# Side-chain variants of a minibinder against a MIP18 family-like protein

The target was a bacterial MIP18 family-like domain-containing protein.

Target sequence: MSEEASVTNRPVWKAESQDQAKADAVRDGLREIMDPEIGLSIIELGLVRDLEFQPDKTWLQMIMTTPFCPYGPALLEMTRRKAEEVSGAPTTIEMGMDMWDPSMMEEGAGAEWGLF

Starting binder sequence: SRAAWRDLLRRAFELFQRLAFEHAVRNGLMPEPRRNAKTDEVWFLSMLRDLRRARLPSDEAVLARVRERTIRYANQ

Predicted starting complex, target first:
Amino acid sequence: MSEEASVTNRPVWKAESQDQAKADAVRDGLREIMDPEIGLSIIELGLVRDLEFQPDKTWLQMIMTTPFCPYGPALLEMTRRKAEEVSGAPTTIEMGMDMWDPSMMEEGAGAEWGLF
Amino acid sequence: SRAAWRDLLRRAFELFQRLAFEHAVRNGLMPEPRRNAKTDEVWFLSMLRDLRRARLPSDEAVLARVRERTIRYANQ
């Protein structure tokens, strides 16, 4: 409701109510991690479904565009390292239960594809 | 509206996946050794771009075209 028009469909992370500035920093860092065939970041694709800062670790929930993604292990490890780097705490990733679909993409992210 | 378009995208992708599964079951597994799971997704996104440009008159028209093109794609 009070979200910017350009990011109206992005998931709301638990981390945003804990520490908005740090959550934003993690989001910005994760924009560097790209799906090499689609050419959009894991953030633009909407793959990071939740983030939470816990006492001893950062917890991150992520999905893939397909269960058979050959880049999955590398994307997961790069995501884990970046989140750890930015948050300053060890990071664990839990795979989410949602199946990805293009409606999860960030507003404007599909400009290369002419979708938005 | 943007919400309506996002709903149509979700529905189109679900239809695409269902048809690809049904085709595989009906005709056996895809035979080509150069299969790449991402190739299907890239094709799908490109196809949606073309359909958006076509400015079809209804969601039903879009989904009918998705069905037609997916079947043609799967038969290649």

The structures and binding effects described here, however plausible, were computed and not measured.

## 1. R6M, K38E and R49H

In the starting binder, the first baseline, R6 formed a salt bridge with target E107 and hydrogen bonds to the backbone of S103 and M105. Binder K38 paired with target D35, and binder R49 lay against target W113. With R6M, K38E and R49H in place, the binder was predicted to underperform the baseline, which was kept. No reliable bound structure emerged. Losing the polar network of R6 was a plausible cause, though the mutations could not be separated.

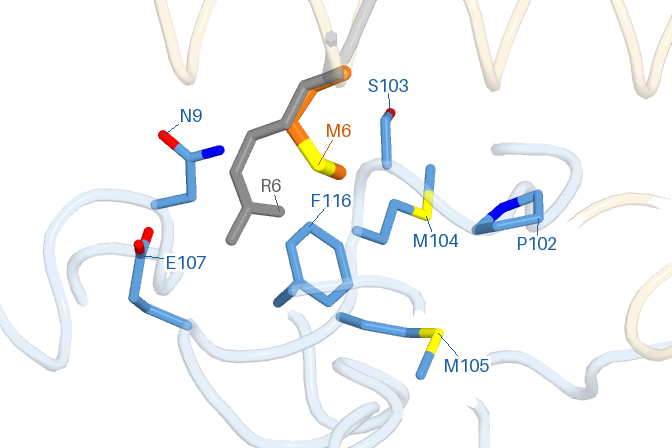
R6M laid onto the earlier design's pose near target S103, M105 and E107, with the old side chain gray, the new one orange and target residues blue. Throughout, dashed lines are the polar contacts of just the one model drawn; the discussion ignores those that don't recur across predictions.

## 2. L48M and R52K

On the binder's second helix, L48 grazed target L115, while R52 hydrogen-bonded to the target backbone at G114 and L115 and rested on L115 and F116. Compared with the baseline, L48M and R52K produced tighter predicted binding, and both were carried forward. M48 remained peripheral, K52 kept the bond to L115, and binder R49 reached target G114. These small shifts did not explain the gain.

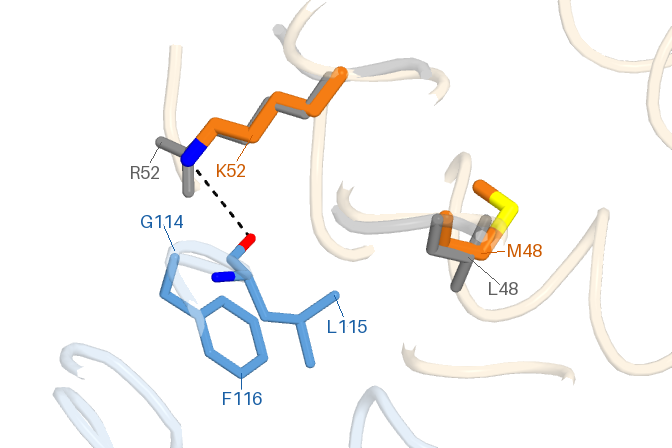
R52K and L48M beside target G114, L115 and F116.

## 3. F13W and P33Y

F13, on the binder's first helix, covered target W100, D101 and P102; P33, on the second, had no lasting contact. Predicted binding with F13W and P33Y improved greatly, and both joined the baseline. W13 added a hydrogen bond to the W100 backbone, while binder Y33 and R34 met target F68. Either the indole's hydrogen bond or the new packing around F68 could have contributed, as could removing proline from a helix.

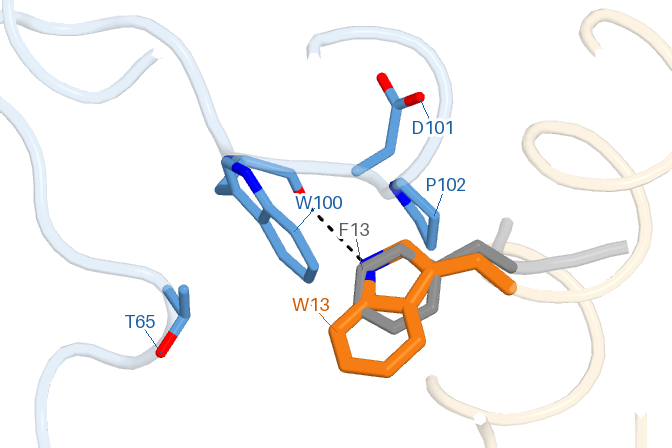
F13W against target W100, D101 and P102.

## 4. L9V

Binder L9, in the first helix, leaned on target F116. With L9V in place, the binder was predicted to outperform the baseline, and valine was retained. V9 touched target P102 and L115 as well as F116. The shorter, branched side chain probably fitted more closely among these nonpolar residues.

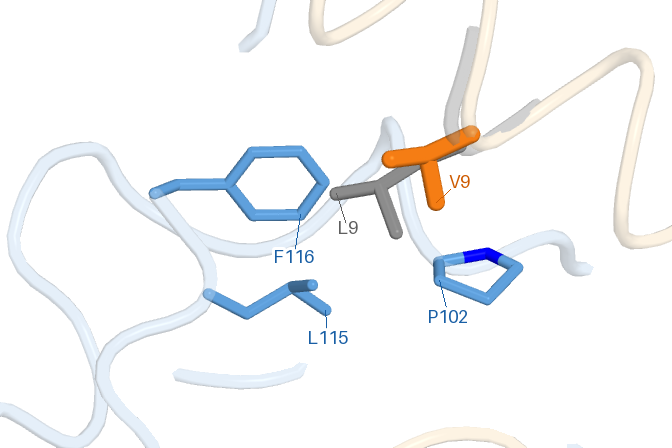
L9V among target P102, L115 and F116.

## 5. E41I

Binder E41, in the second helix, hydrogen-bonded to target T65 and lay against T65 and T66. E41I produced looser computed binding than the baseline, which stood. Isoleucine contacted target I38, T65 and W100 but could not supply the hydrogen bond. Binder W13 also lost its bond to target W100, and binder V9 and R10 each lost some packing. In this setting, the added nonpolar contact apparently failed to repay the losses along both helices.

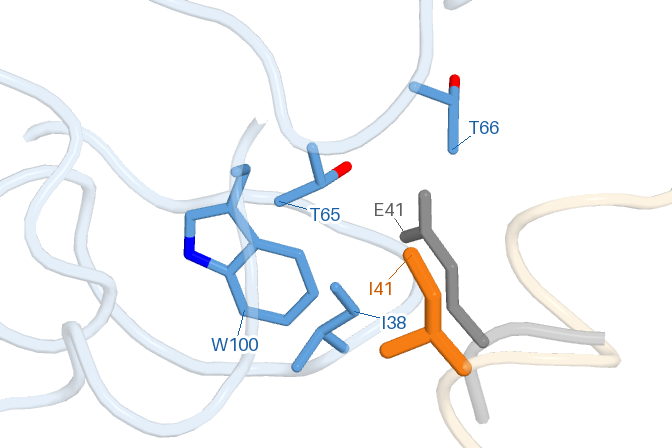
E41I near target I38, T65, T66 and W100.

## 6. L19I, V42K and S46R

Binder L19 made no steady contact, V42 sat against target E37, I38 and W113, and binder S46 skimmed W113. Modelled binding with L19I, V42K and S46R held, leaving the baseline unchanged. I19 stayed uninvolved, K42 kept E37 and W113 but lost I38, and R46 settled on W113. Gains and losses may have cancelled; the lysine formed no salt bridge despite the nearby glutamate.

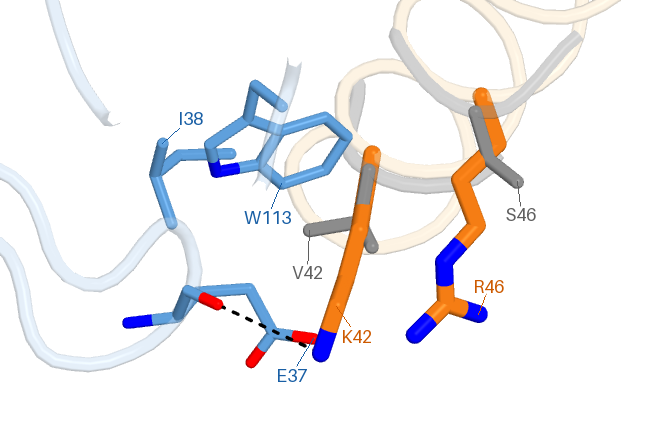
V42K and S46R beside target E37, I38 and W113.

## 7. E41Y, L45V and S46Y

Along the binder's second helix, E41 bonded to target T65, L45 nestled among target I38, P102 and W113, and S46 lay at the edge of W113. With E41Y, L45V and S46Y in place, the binder was predicted to fall far below the baseline, and the candidate was dropped. It could not be placed on the target with confidence. The tyrosines may have crowded the interface, or valine may have been too short to replace leucine.

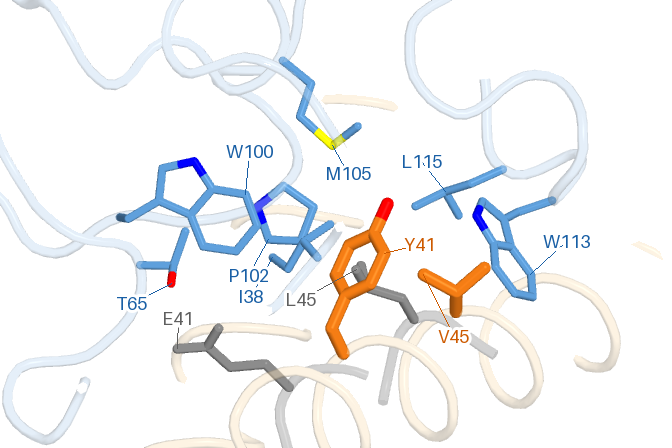
E41Y and L45V with target I38, T65, W100, P102 and W113.

## 8. R10Y and V42I

Binder R10 lay against target D101, and binder V42 against target E37, I38 and W113. Relative to the baseline, R10Y and V42I produced much looser predicted binding, and neither was kept. Y10 still touched D101, but I42 lost I38, and neighbouring binder residues lost contact with target T66, F68 and C69. Extra bulk at 42 may have displaced the helix, although removing a positive charge beside D101 could also have mattered.

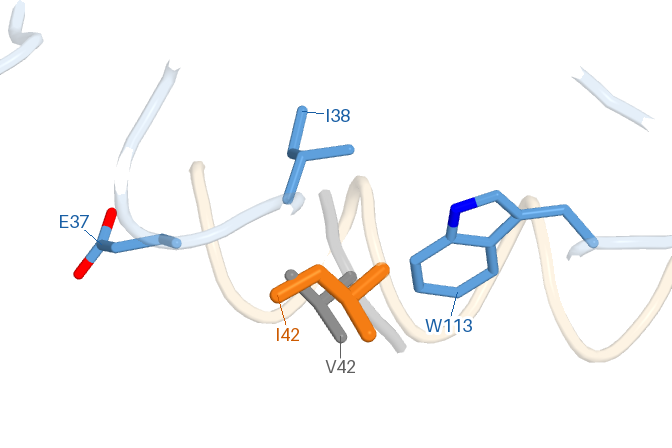
V42I near target E37, I38 and W113.

## 9. R2N and W13F

Binder R2 formed a salt bridge with target E107, and binder W13 donated a hydrogen bond to the target's W100 backbone. Predicted binding with R2N and W13F held, and the baseline stayed. N2 hydrogen-bonded to E107, while F13 preserved the packing on target W100, D101 and P102. Aromatic contact at 13 therefore seemed more important than the indole's bond.

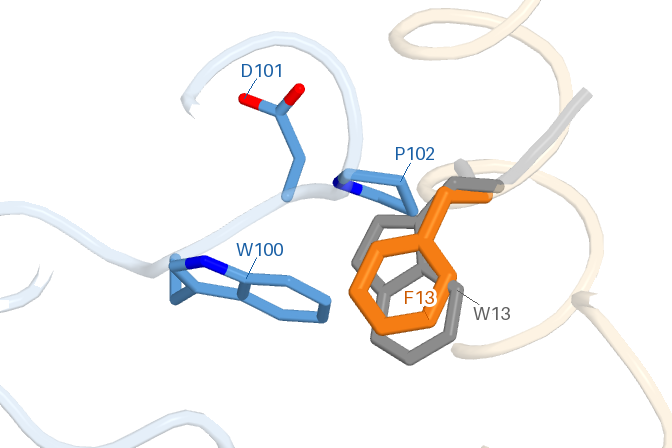
W13F over target W100, D101 and P102.

## 10. E41Q

Binder E41 engaged target T65 through a hydrogen bond and also touched T66. With E41Q in place, the binder was predicted to underperform the baseline by a wide margin, so glutamate remained. Q41 bonded to the T65 backbone but no longer packed against either threonine, and binder V9 lost target L115. A hydrogen bond alone apparently could not replace close packing here, and the lost charge may have added to the cost.

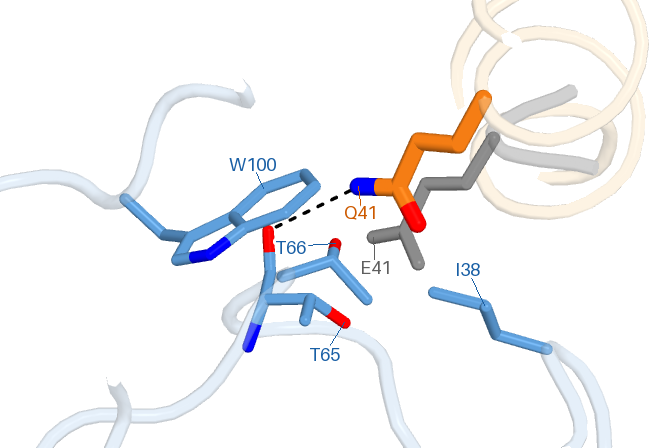
E41Q beside target I38, T65, T66 and W100.

## 11. Y33F and L45A

Binder Y33 rested on target F68, and binder L45 on target I38, P102 and W113. Computed binding with Y33F and L45A worsened sharply, and both were discarded. No dependable complex was obtained. Y33F removed only a hydroxyl, whereas L45A removed most of a central hydrophobic side chain. The latter was the likelier cause, consistent with candidate 7, though neither candidate isolated it.

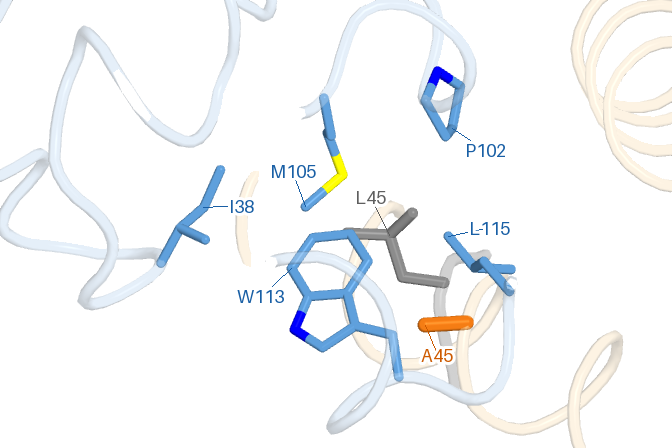
L45A among target I38, P102 and W113.

## 12. W13F and R34E

Binder W13 covered target W100 through P102, and binder R34 touched target F68. With W13F and R34E in place, the binder was predicted to match the baseline, which was retained. F13 again kept the packing without the hydrogen bond, and E34 still met F68. That contact probably relied on the side chain's carbon stem more than its charge.

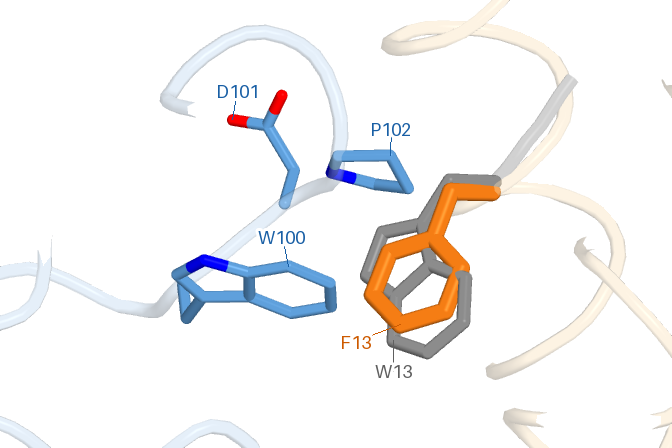
W13F alongside target W100, D101 and P102.

## 13. R2A and K52R

Binder R2 paired with target E107, while binder K52 bonded to the target backbone at G114 and L115. R2A and K52R produced predicted binding equivalent to the baseline and were not adopted. A2 had no stable contact, and R52 kept the G114 bond and the packing on L115. The salt bridge near the binder's terminus appeared dispensable, and either basic residue seemed to serve at 52.

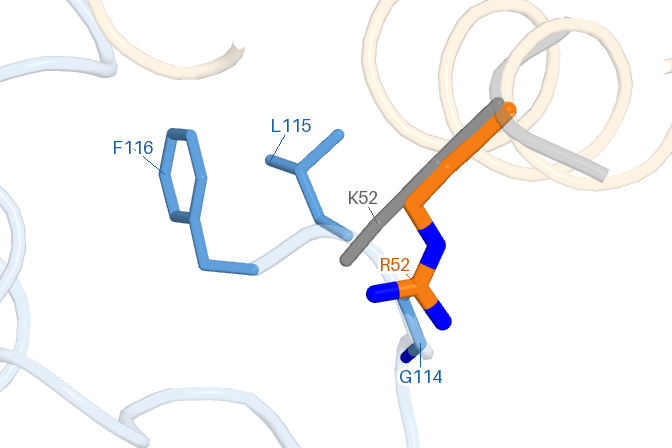
K52R next to target G114, L115 and F116.

## 14. W13F, T39K and E41I

Binder W13 and E41 hydrogen-bonded to target W100 and T65, respectively; binder T39 had no steady partner. Predicted binding with W13F, T39K and E41I improved, and all three entered the baseline. I41 packed against target T65, T66 and W100, F13 kept the aromatic contacts, and K39 only brushed target E37. Binder R49 gained a bond to the target's E112 backbone.

E41I alone had been unfavorable, so its context mattered. Because positions 13 and 41 both bordered W100, the smaller ring may have accommodated isoleucine better. Attraction between K39 and the acidic target loop was another possibility.

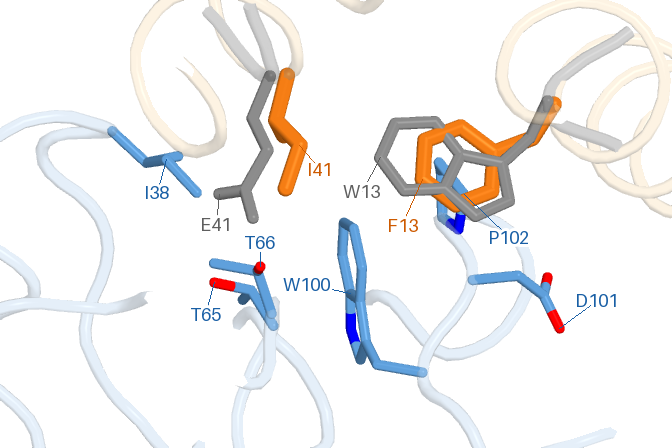
W13F and E41I with target T65, T66, W100 and P102.

## 15. F13Y

Binder F13 lay across target W100, D101 and P102. With F13Y in place, the binder was expected to match the baseline, and phenylalanine stayed. Y13 touched the same residues without adding a hydrogen bond, again suggesting that the ring did most of the work.

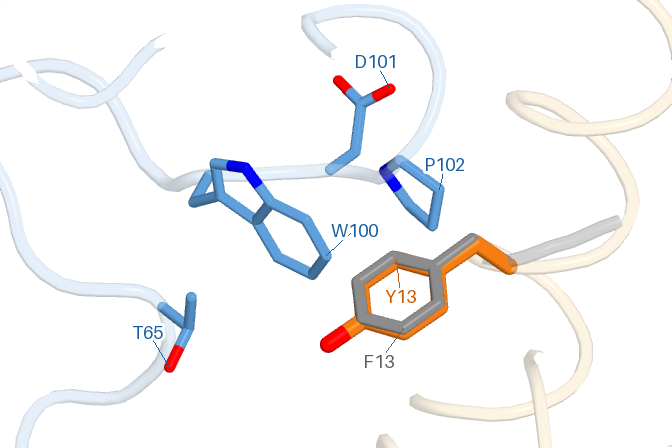
F13Y against target W100, D101 and P102.

## 16. R2Q and K38E

Binder R2 and K38 formed salt bridges with target E107 and D35, respectively, and K38 also bonded to target T65. Compared with the baseline, R2Q and K38E produced about equal modelled binding and were not carried forward. Q2 made only glancing contacts. E38 brought a like charge near D35, yet kept the T65 bond and packed against target E37, T66 and C69, while binder Y33 regained target F68. These contacts may have offset the repulsion.

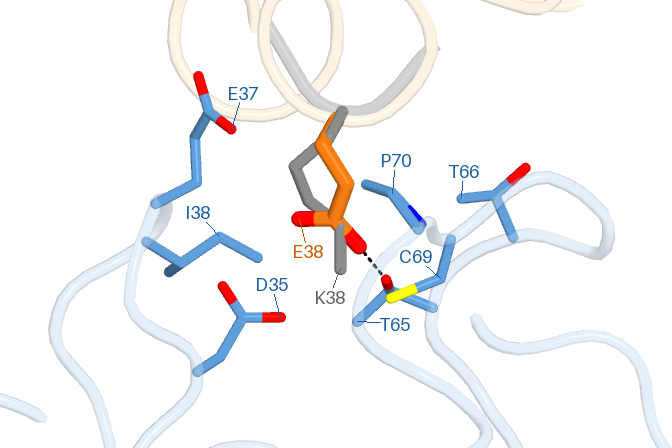
K38E near target D35, E37, T65, T66 and C69.

## 17. W5F and R10N

In the binder's first helix, W5 bonded to the target's L115 backbone and covered L115 and F116, while R10 touched target D101. Predicted binding with W5F and R10N worsened greatly, and the baseline stood. F5 lost both the bond and F116, N10 shifted to target S103, and binder F44 and L45 lost target P102. The smaller ring, lacking an NH donor, may have held the target's tail poorly, but as in candidate 8, the loss of R10 could have contributed.

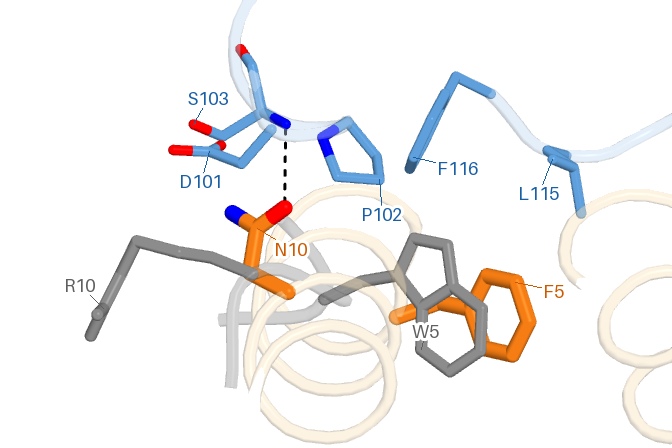
R10N and W5F with target D101, S103, L115 and F116.

## 18. R2H, A37F and S46W

Binder R2 paired with target E107, binder A37 abutted target T66 and F68, and binder S46 touched target W113. With R2H, A37F and S46W in place, the binder was predicted to underperform the baseline, and none was kept. H2 moved to target F116. F37 and W46 retained their predecessors' partners, but binder I41 lost target T65 and T66, and binder V42 lost target E37. The large rings may have propped the second helix away.

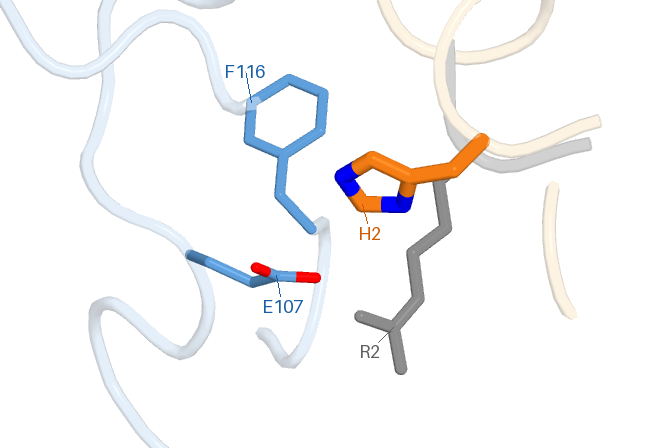
R2H beside target E107 and F116.

## What the predictions favored

Candidate 14 was the best overall, with predicted binding far better than the start and a confidently modelled interface. It differed from the start by L9V, P33Y, T39K, E41I, L48M and R52K.

Final binder sequence: SRAAWRDLVRRAFELFQRLAFEHAVRNGLMPEYRRNAKKDIVWFLSMMRDLKRARLPSDEAVLARVRERTIRYANQ

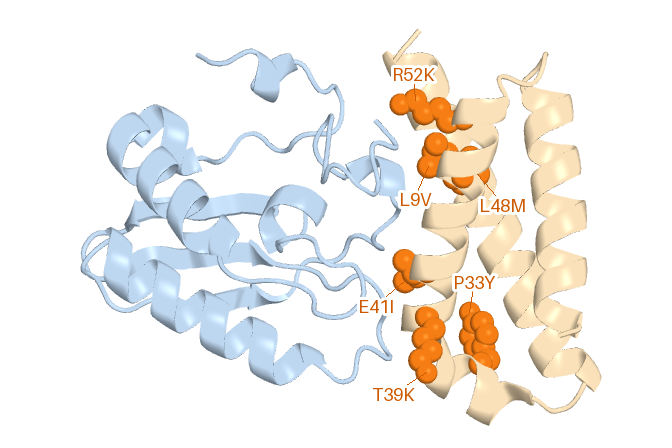
The whole final complex, with the target pale blue, the binder pale orange and side chains that differ from the start as orange spheres.

On the binder's first helix, the predictions favored a compact valine at 9 against target P102, L115 and F116, and an aromatic ring at 13 over target W100 through P102. They also favored keeping binder W5 and R6, which bonded to the target backbone, and R10 beside target D101, although none was changed alone.

On the second helix, they favored valine at 42 and leucine at 45 against target W113, with a basic residue at 52 reaching the backbone of the target's tail. Position 41 fared best when packed against both target T65 and T66, either as glutamate or as isoleucine accompanied by binder F13 and K39. Binder positions 2, 34 and 38 tolerated changes of charge in some combinations.

The predictions weighed against glutamine at 41 and, on the less direct evidence of combined mutations, against shortening L45, replacing W5 or R10, and placing large rings at 37, 41 or 46.